# Replacements in an antibody Fv directed at a bacterial core-binding (CB) domain-containing protein

Target sequence: MESGNATIEPKPQKLLDRVRSAIRLRHYSPRTEEAYVGWIRRFVFFHHKRHPTEMGDAEVRQFLSDLAEKQSVSASTQNQALNALVFLYREVLQLPLGKMEPFVRAKRPKNLPLC

Starting Fv, numbered sequentially along each chain: VH: DVQLQESGPSLVKPSQTLSLTCSVTGDSITSNLWSWIRKFPGNRLEYMGYVHSDGNTKYNPSLKSRISITRDTSKNQYYLDLNSVTTEDTATYYCANRPGFYWGQGTLVTVSA VL: DIVLTQSPATLSVTPGNSVSLSCRASQSVYDELHWYQQKSHESPRLLIKYEDELASGIPSRFSGSGSGTDFTLSINSVETEDFGMYFCQQFLNGQFTFGGGTKLEIK

The predicted pose of the binder on its target:
Amino acid sequence: MESGNATIEPKPQKLLDRVRSAIRLRHYSPRTEEAYVGWIRRFVFFHHKRHPTEMGDAEVRQFLSDLAEKQSVSASTQNQALNALVFLYREVLQLPLGKMEPFVRAKRPKNLPLC
Amino acid sequence: DVQLQESGPSLVKPSQTLSLTCSVTGDSITSNLWSWIRKFPGNRLEYMGYVHSDGNTKYNPSLKSRISITRDTSKNQYYLDLNSVTTEDTATYYCANRPGFYWGQGTLVTVSA
Amino acid sequence: DIVLTQSPATLSVTPGNSVSLSCRASQSVYDELHWYQQKSHESPRLLIKYEDELASGIPSRFSGSGSGTDFTLSINSVETEDFGMYFCQQFLNGQFTFGGGTKLEIK
Repeated sequence: MESGNATIEPKPQKLLDRVRSAIRLRHYSPRTEEAYVGWIRRFVFFHHKRHPTEMGDAEVRQFLSDLAEKQSVSASTQNQALNALVFLYREVLQLPLGKMEPFVRAKRPKNLPLC
Repeated sequence: DVQLQESGPSLVKPSQTLSLTCSVTGDSITSNLWSWIRKFPGNRLEYMGYVHSDGNTKYNPSLKSRISITRDTSKNQYYLDLNSVTTEDTATYYCANRPGFYWGQGTLVTVSA
Repeated sequence: DIVLTQSPATLSVTPGNSVSLSCRASQSVYDELHWYQQKSHESPRLLIKYEDELASGIPSRFSGSGSGTDFTLSINSVETEDFGMYFCQQFLNGQFTFGGGTKLEIK
């Protein structure tokens, strides 16, 4: 055998390397790369390291709703997370997300809240 | 637990359309991927196609002119139609689900005159 | 299309011995390589998912490994219930393909 056995990397890292390669192929900025990788990492860990090809619209909705409800992120932050996940499913996995059921939207902090 | 069960005719004449039903319990067919796979005599497996949670389909290019996969979300069923069959379409047909990797029991369909 | 080539086509083994089955992909796949067992008159049974993750309920004598295009299913101390067909399967870019299979039979 010319080389030894391959070193097995943790599952999230192999996925994230695939994501980085897709981003770099499209010549996105390093800042965009780190933002998308960060959001995809958080999504995967939120779902207990389940592989994204086993997940879909429901799991994305759950994560985005958690950002708004439990972590109180801004609307722009929630949209950044959504954009990263849309990129993951459309461009990296080629399993585009469908039309999603409603999820809890983050509120804009400048407006008076409406119930 | 997700369970899948194929149903349909076991004998189909050449040139006719092979139509099968997969009945799903334990999960909604509006989530994830729902596919058809067949096993030929001689143990070769061929992936035929799937319907995605958004209702879009993707087919094996070798079958794309003959295959249609549809679904009825109110019955939680999805369907295979394979047109213009020949004896080379004789196989065991499975429905399968892609998270959880669940398979139906399979149904043998023989194409003969 | 990604082609999966399995070797050997048939492997004869005495129970108690260990074996390795090979699956080679025509291009690098990420971790989207899975292994199934199929016995006569049964549906395929998932053994290994994502190259090295043991599926629920599968005995630890099964293990998987791989590096890009070359993947191995190992069975340590083959038991009589292990005889049957073994398939690798990939799901890169939304396309399922299967290898041609390896038949594991009693020597």

All structures and outcomes here were predicted by computer, and none was confirmed by experiment.

## Trial 1: heavy-chain Arg98 to Leu and light-chain Phe91 to Leu

In the starting design, the first incumbent, Arg98 of CDR-H3 hydrogen-bonded to target Thr53, and Phe91 of CDR-L3 rested against target Leu95. With both replacements, predicted binding deteriorated. The variant could not be placed reliably on the target, and neither replacement could be blamed alone.

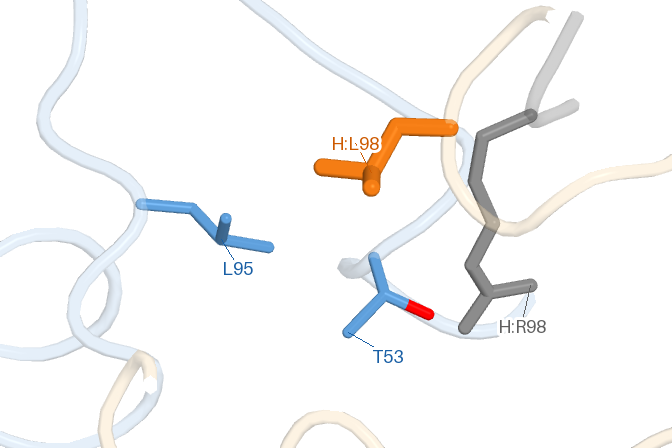
Heavy-chain Arg98 to Leu near target Thr53 and Leu95, with the old side chain gray, the new one orange and target residues blue. Throughout, dashed lines are the polar contacts of just the one model drawn; the text goes by what most predictions agree on, which may be fewer bonds.

## Trial 2: light-chain Glu32 to Ala

Glu32 of CDR-L1 formed a salt bridge with target Arg18. With Ala there, predicted affinity fell sharply. No dependable binding arrangement emerged, but Ala cannot pair with a charge, which suggested that the bridge was an anchor.

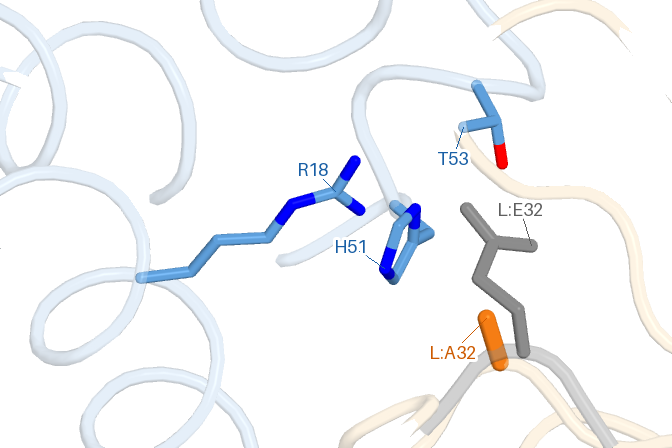
Light-chain Glu32 to Ala, with target Arg18, His51 and Thr53.

## Trial 3: heavy-chain Asp54 to Ser and Lys58 to Arg

In CDR-H2, Asp54 lay against target Gly98, while Lys58 had no lasting contact. With the pair in place, modelled binding rose, and both were carried forward. Ser54 only grazed target Pro96 and Gly98, but Arg58 hydrogen-bonded to the backbone of target Gln94. Arginine's longer reach may have helped, although the replacements were not tested separately.

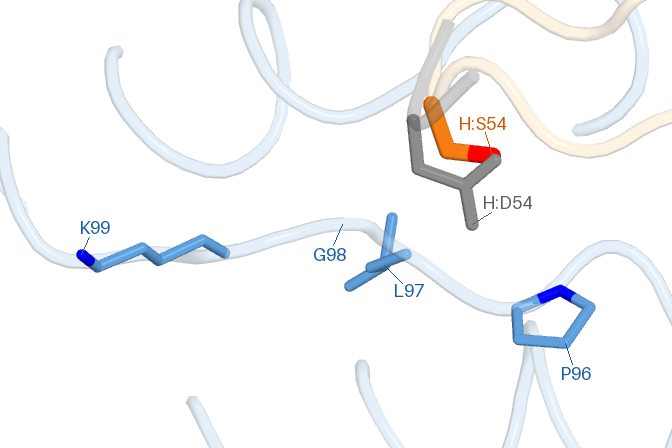
Heavy-chain Asp54 to Ser, beside target Pro96, Leu97, Gly98 and Lys99.

## Trial 4: heavy-chain His52 to Asn

His52 of CDR-H2 leaned on target Leu95. With Asn introduced, computed affinity fell. Asn52 only brushed target Pro96, and a new hydrogen bond from heavy-chain Ser54 to target Asp57 did not compensate. A small polar amide was probably a poor neighbour for the hydrophobic leucine.

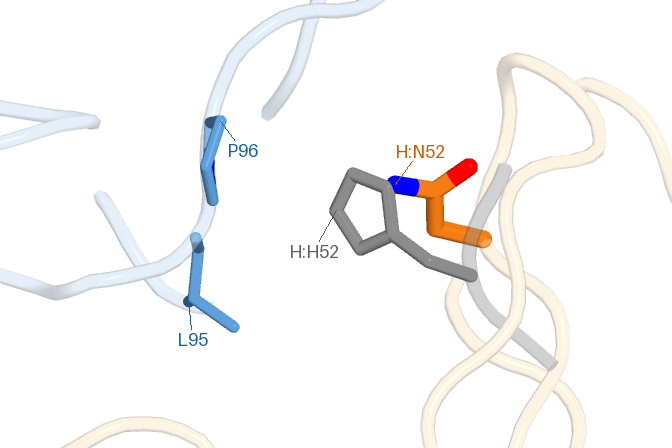
Heavy-chain His52 to Asn, with target Leu95 and Pro96.

## Trial 5: heavy-chain Phe101 to Tyr

Phe101 of CDR-H3 sat against target Glu54. The Tyr variant was predicted to be the stronger binder and became the incumbent. Tyr101 kept that packing and added a hydrogen bond to Glu54, while light-chain Glu53 gained a salt bridge with target Lys11. The hydroxyl probably gave the glutamate a polar partner without sacrificing the ring.

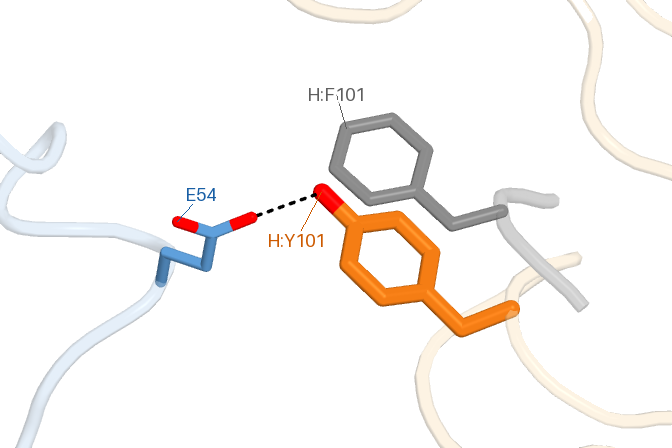
Heavy-chain Phe101 to Tyr, beside target Glu54.

## Trial 6: heavy-chain Arg58 to Glu

Arg58 hydrogen-bonded to the backbone of target Gln94. After the charge reversal, predicted binding deteriorated against the incumbent. Glu58 made no persistent contact, probably because a carboxylate cannot donate a hydrogen bond to a backbone carbonyl.

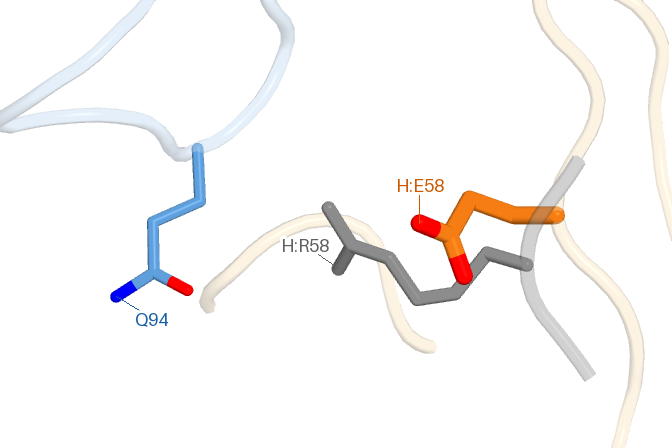
Heavy-chain Arg58 to Glu, near target Gln94.

## Trial 7: light-chain Gly94 to Met

Gly94 of CDR-L3 skimmed target Leu93, Gln94 and Leu95. With Met, expected affinity fell. Met94 pressed against target Thr53 and Leu95, but light-chain Phe91 lost its contacts with those same residues. The new side chain seemed to displace a better-fitting neighbour.

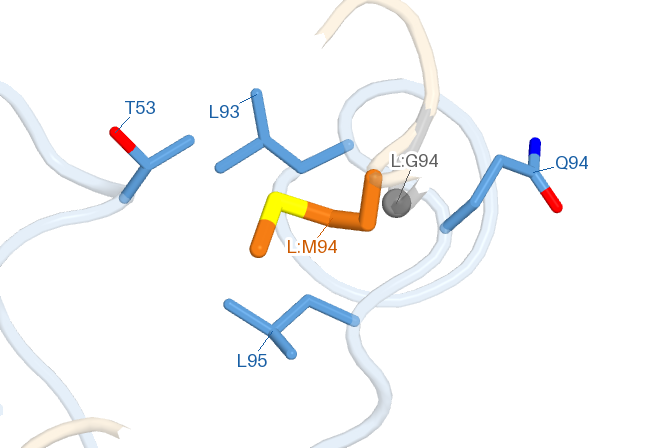
Light-chain Gly94 to Met, with target Thr53, Leu93, Gln94 and Leu95.

## Trial 8: light-chain Asp31 to Ser and Phe91 to Leu

Asp31 of CDR-L1 touched target Lys11 and hydrogen-bonded to target His51, while Phe91 lay against target Thr53 and Leu95. With both replaced, modelled binding dropped steeply. The arrangement of the complex was uncertain. Losing an acid beside a basic surface, losing an aromatic ring, or both could have been responsible.

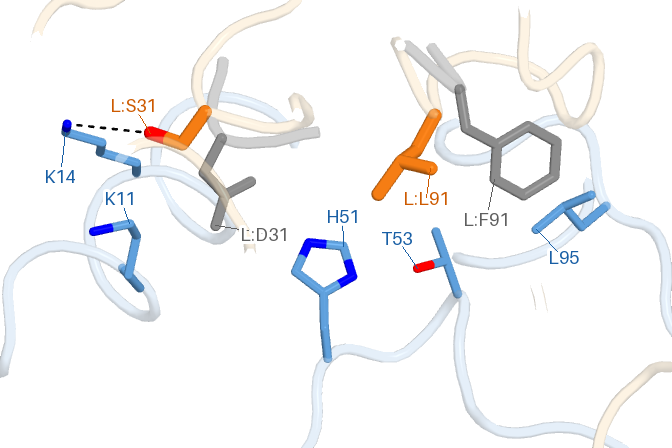
Light-chain Asp31 to Ser and Phe91 to Leu, with target Lys11, Lys14, His51, Thr53 and Leu95.

## Trial 9: heavy-chain His52 to Leu

His52 still rested against target Leu95. With Leu introduced, computed affinity held about steady, and the incumbent was retained. Leu52 made only light contact with Leu95. Its greater hydrophobicity may explain why it was tolerated where Asn was not.

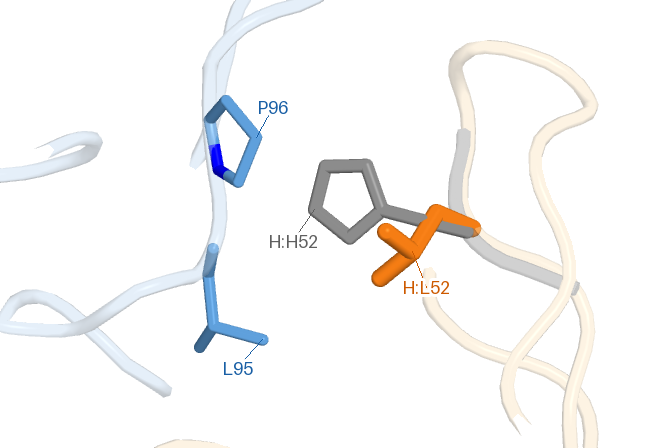
Heavy-chain His52 to Leu, with target Leu95 and Pro96.

## Trial 10: heavy-chain Tyr101 to His

Tyr101 both touched and hydrogen-bonded to target Glu54. The His variant was predicted to bind more weakly than the incumbent. His101 had no stable contact, although heavy-chain Pro99 and light-chain Tyr50 gained interactions with Glu54. The shorter side chain probably could not reach as tyrosine did.

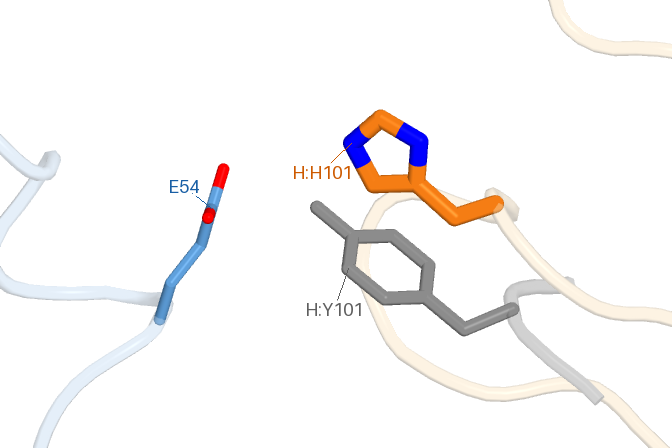
Heavy-chain Tyr101 to His, near target Glu54.

## Trial 11: light-chain Tyr30 to Asp

Tyr30 of CDR-L1 lay along target Arg18. With this replacement, predicted binding deteriorated. Yet Asp30 kept contact with Arg18, and both it and light-chain Asp31 formed salt bridges to that residue, so the contacts did not readily explain the result. Perhaps an aromatic face suited arginine better than another acid in an already acidic loop.

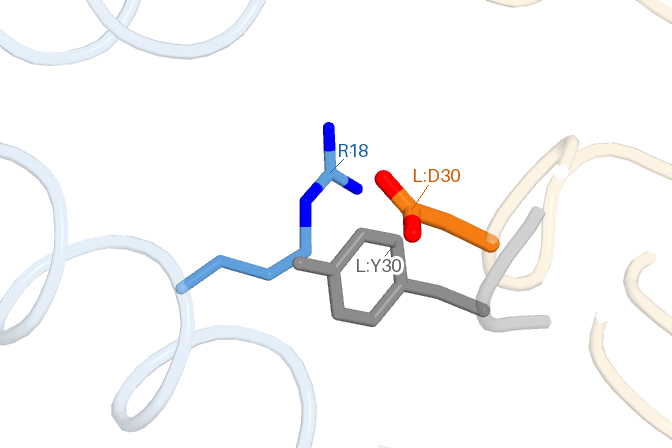
Light-chain Tyr30 to Asp, beside target Arg18.

## Trial 12: heavy-chain Tyr101 to Pro and light-chain Gly94 to Asp

Tyr101 engaged target Glu54, and Gly94 lightly touched target Leu93 through Leu95. With both replacements, expected affinity fell sharply. Pro101 had no lasting contact, Asp94 only grazed target Gln94, and light-chain Phe91 again came away from target Thr53 and Leu95. Either replacement could have been costly, since proline offers glutamate no donor and position 94 may lack room for a side chain.

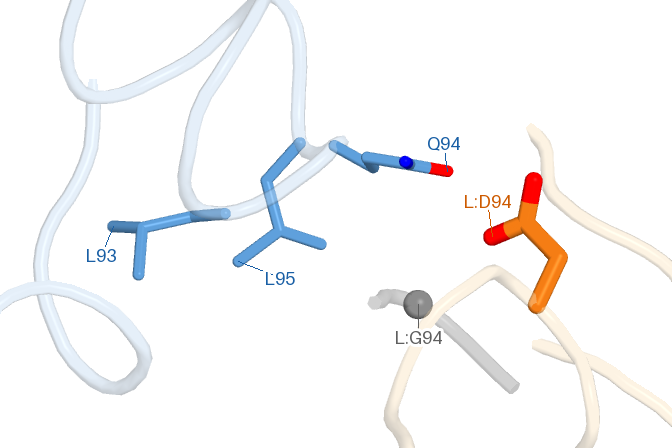
Light-chain Gly94 to Asp, with target Leu93, Gln94 and Leu95.

## Trial 13: light-chain Tyr50 to Met

Tyr50 of CDR-L2 lay against target His51 and Glu54. It hydrogen-bonded to target Thr53, to the Glu54 backbone and, through its own backbone, to target Lys11. With Met in place, modelled binding fell. Met50 kept the Lys11 bond and the His51 contact but lost Thr53 and Glu54, probably for want of the ring and its hydroxyl.

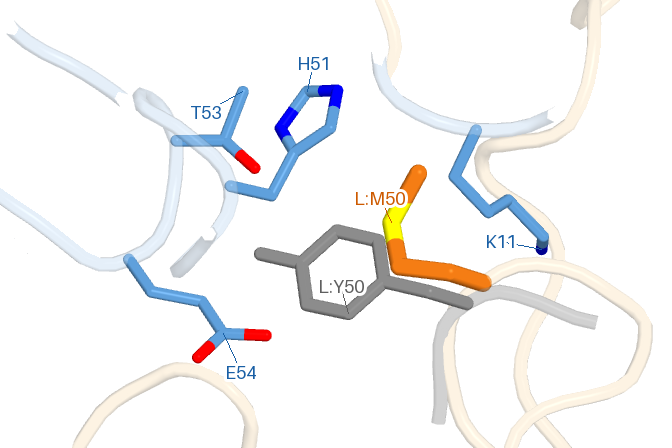
Light-chain Tyr50 to Met, with target Lys11, His51, Thr53 and Glu54.

## Trial 14: heavy-chain Ser54 to Ala and Arg98 to Ser

Ser54 brushed target Pro96 through Gly98, and Arg98 hydrogen-bonded to the backbone of target Thr53. With the pair introduced, computed affinity fell. Ala54 only skimmed target Asp57 and Gly98, and Ser98 scarcely reached target Glu54. The lost Thr53 bond was a plausible cause, though neither replacement was isolated.

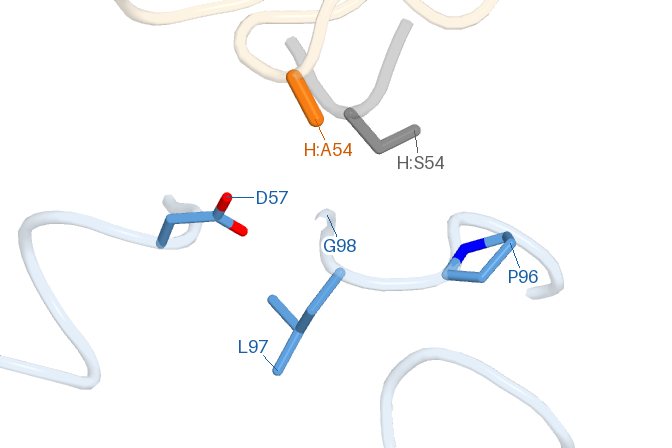
Heavy-chain Ser54 to Ala, with target Asp57, Pro96, Leu97 and Gly98.

## Trial 15: light-chain Lys49 to Asn and Asn93 to Asp

Framework Lys49 formed a salt bridge with target Glu54, and Asn93 of CDR-L3 touched target Gln94. This variant was predicted to be a much weaker binder than the incumbent. It had no trustworthy placement on the target. Both replacements made the binder more negative, which may have been unfavorable near Glu54, but their effects could not be separated.

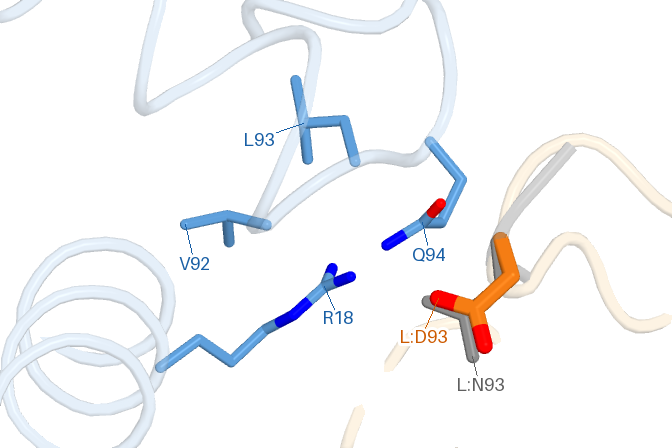
Light-chain Asn93 to Asp, with target Arg18, Val92, Leu93 and Gln94.

## Trial 16: heavy-chain Arg98 to His

Arg98 reached the backbone of target Thr53 through a hydrogen bond. With His, predicted binding improved, and the replacement was kept. His98 both hydrogen-bonded to Thr53 and nestled against it. Heavy-chain Ser31, Asn32 and Tyr50 gained contacts with target Glu59, Glu54 and Leu95, respectively, while light-chain Lys49 and Glu53 lost their salt bridges. The compact polar ring may have let the heavy chain settle closer.

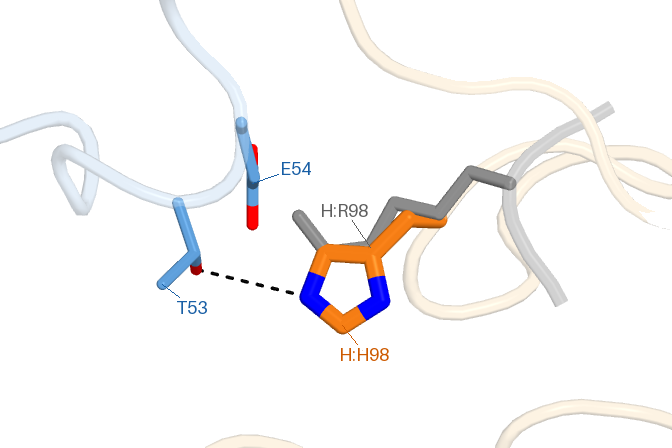
Heavy-chain Arg98 to His, beside target Thr53 and Glu54.

## The resulting design

The best design combined heavy-chain Asp54 to Ser, Lys58 to Arg, Arg98 to His and Phe101 to Tyr with the original light chain. It was predicted to bind far better than the start, with moderate confidence in the modelled interface.

Final sequence: VH: DVQLQESGPSLVKPSQTLSLTCSVTGDSITSNLWSWIRKFPGNRLEYMGYVHSSGNTRYNPSLKSRISITRDTSKNQYYLDLNSVTTEDTATYYCANHPGYYWGQGTLVTVSA VL: DIVLTQSPATLSVTPGNSVSLSCRASQSVYDELHWYQQKSHESPRLLIKYEDELASGIPSRFSGSGSGTDFTLSINSVETEDFGMYFCQQFLNGQFTFGGGTKLEIK

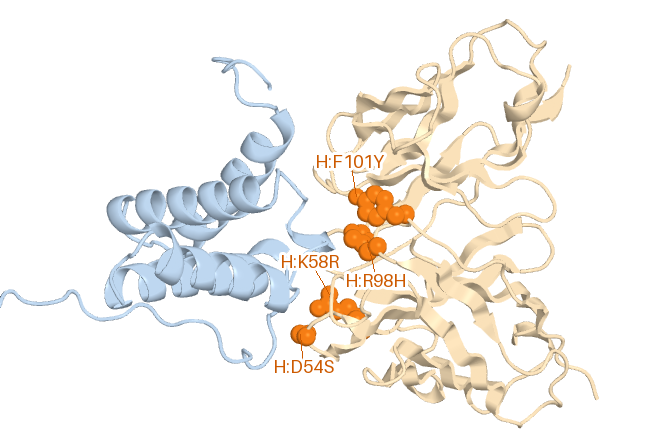
The final complex, with the target pale blue, the binder pale orange and the side chains that differ from the start as orange spheres.

## What this target wanted from a binder

At target Thr53 and Glu54, the predictions favored rings that could both pack and hydrogen-bond: heavy-chain His98 and Tyr101, and light-chain Tyr50. At the basic helical surface of target Lys11, Lys14 and Arg18, they favored light-chain Glu32, with aromatic Tyr30 beside it. Light-chain Asp31, Glu51 and Asp52 also formed salt bridges there, but none was tested alone.

Along the target loop at Gln94 and Leu95, the predictions favored a long hydrogen-bond donor at heavy-chain Arg58, His or Leu at heavy-chain position 52, and room for light-chain Phe91. Phe91 itself was only ever replaced alongside another residue, so its importance remained an inference.

The predictions argued against removing the charge of light-chain Glu32, shortening either of the tyrosines at Glu54, or adding bulk at light-chain Gly94. They also disfavored Asn at heavy-chain position 52 and acids at heavy-chain position 58 or light-chain position 30. A new contact, even a salt bridge, did not by itself mean stronger predicted binding.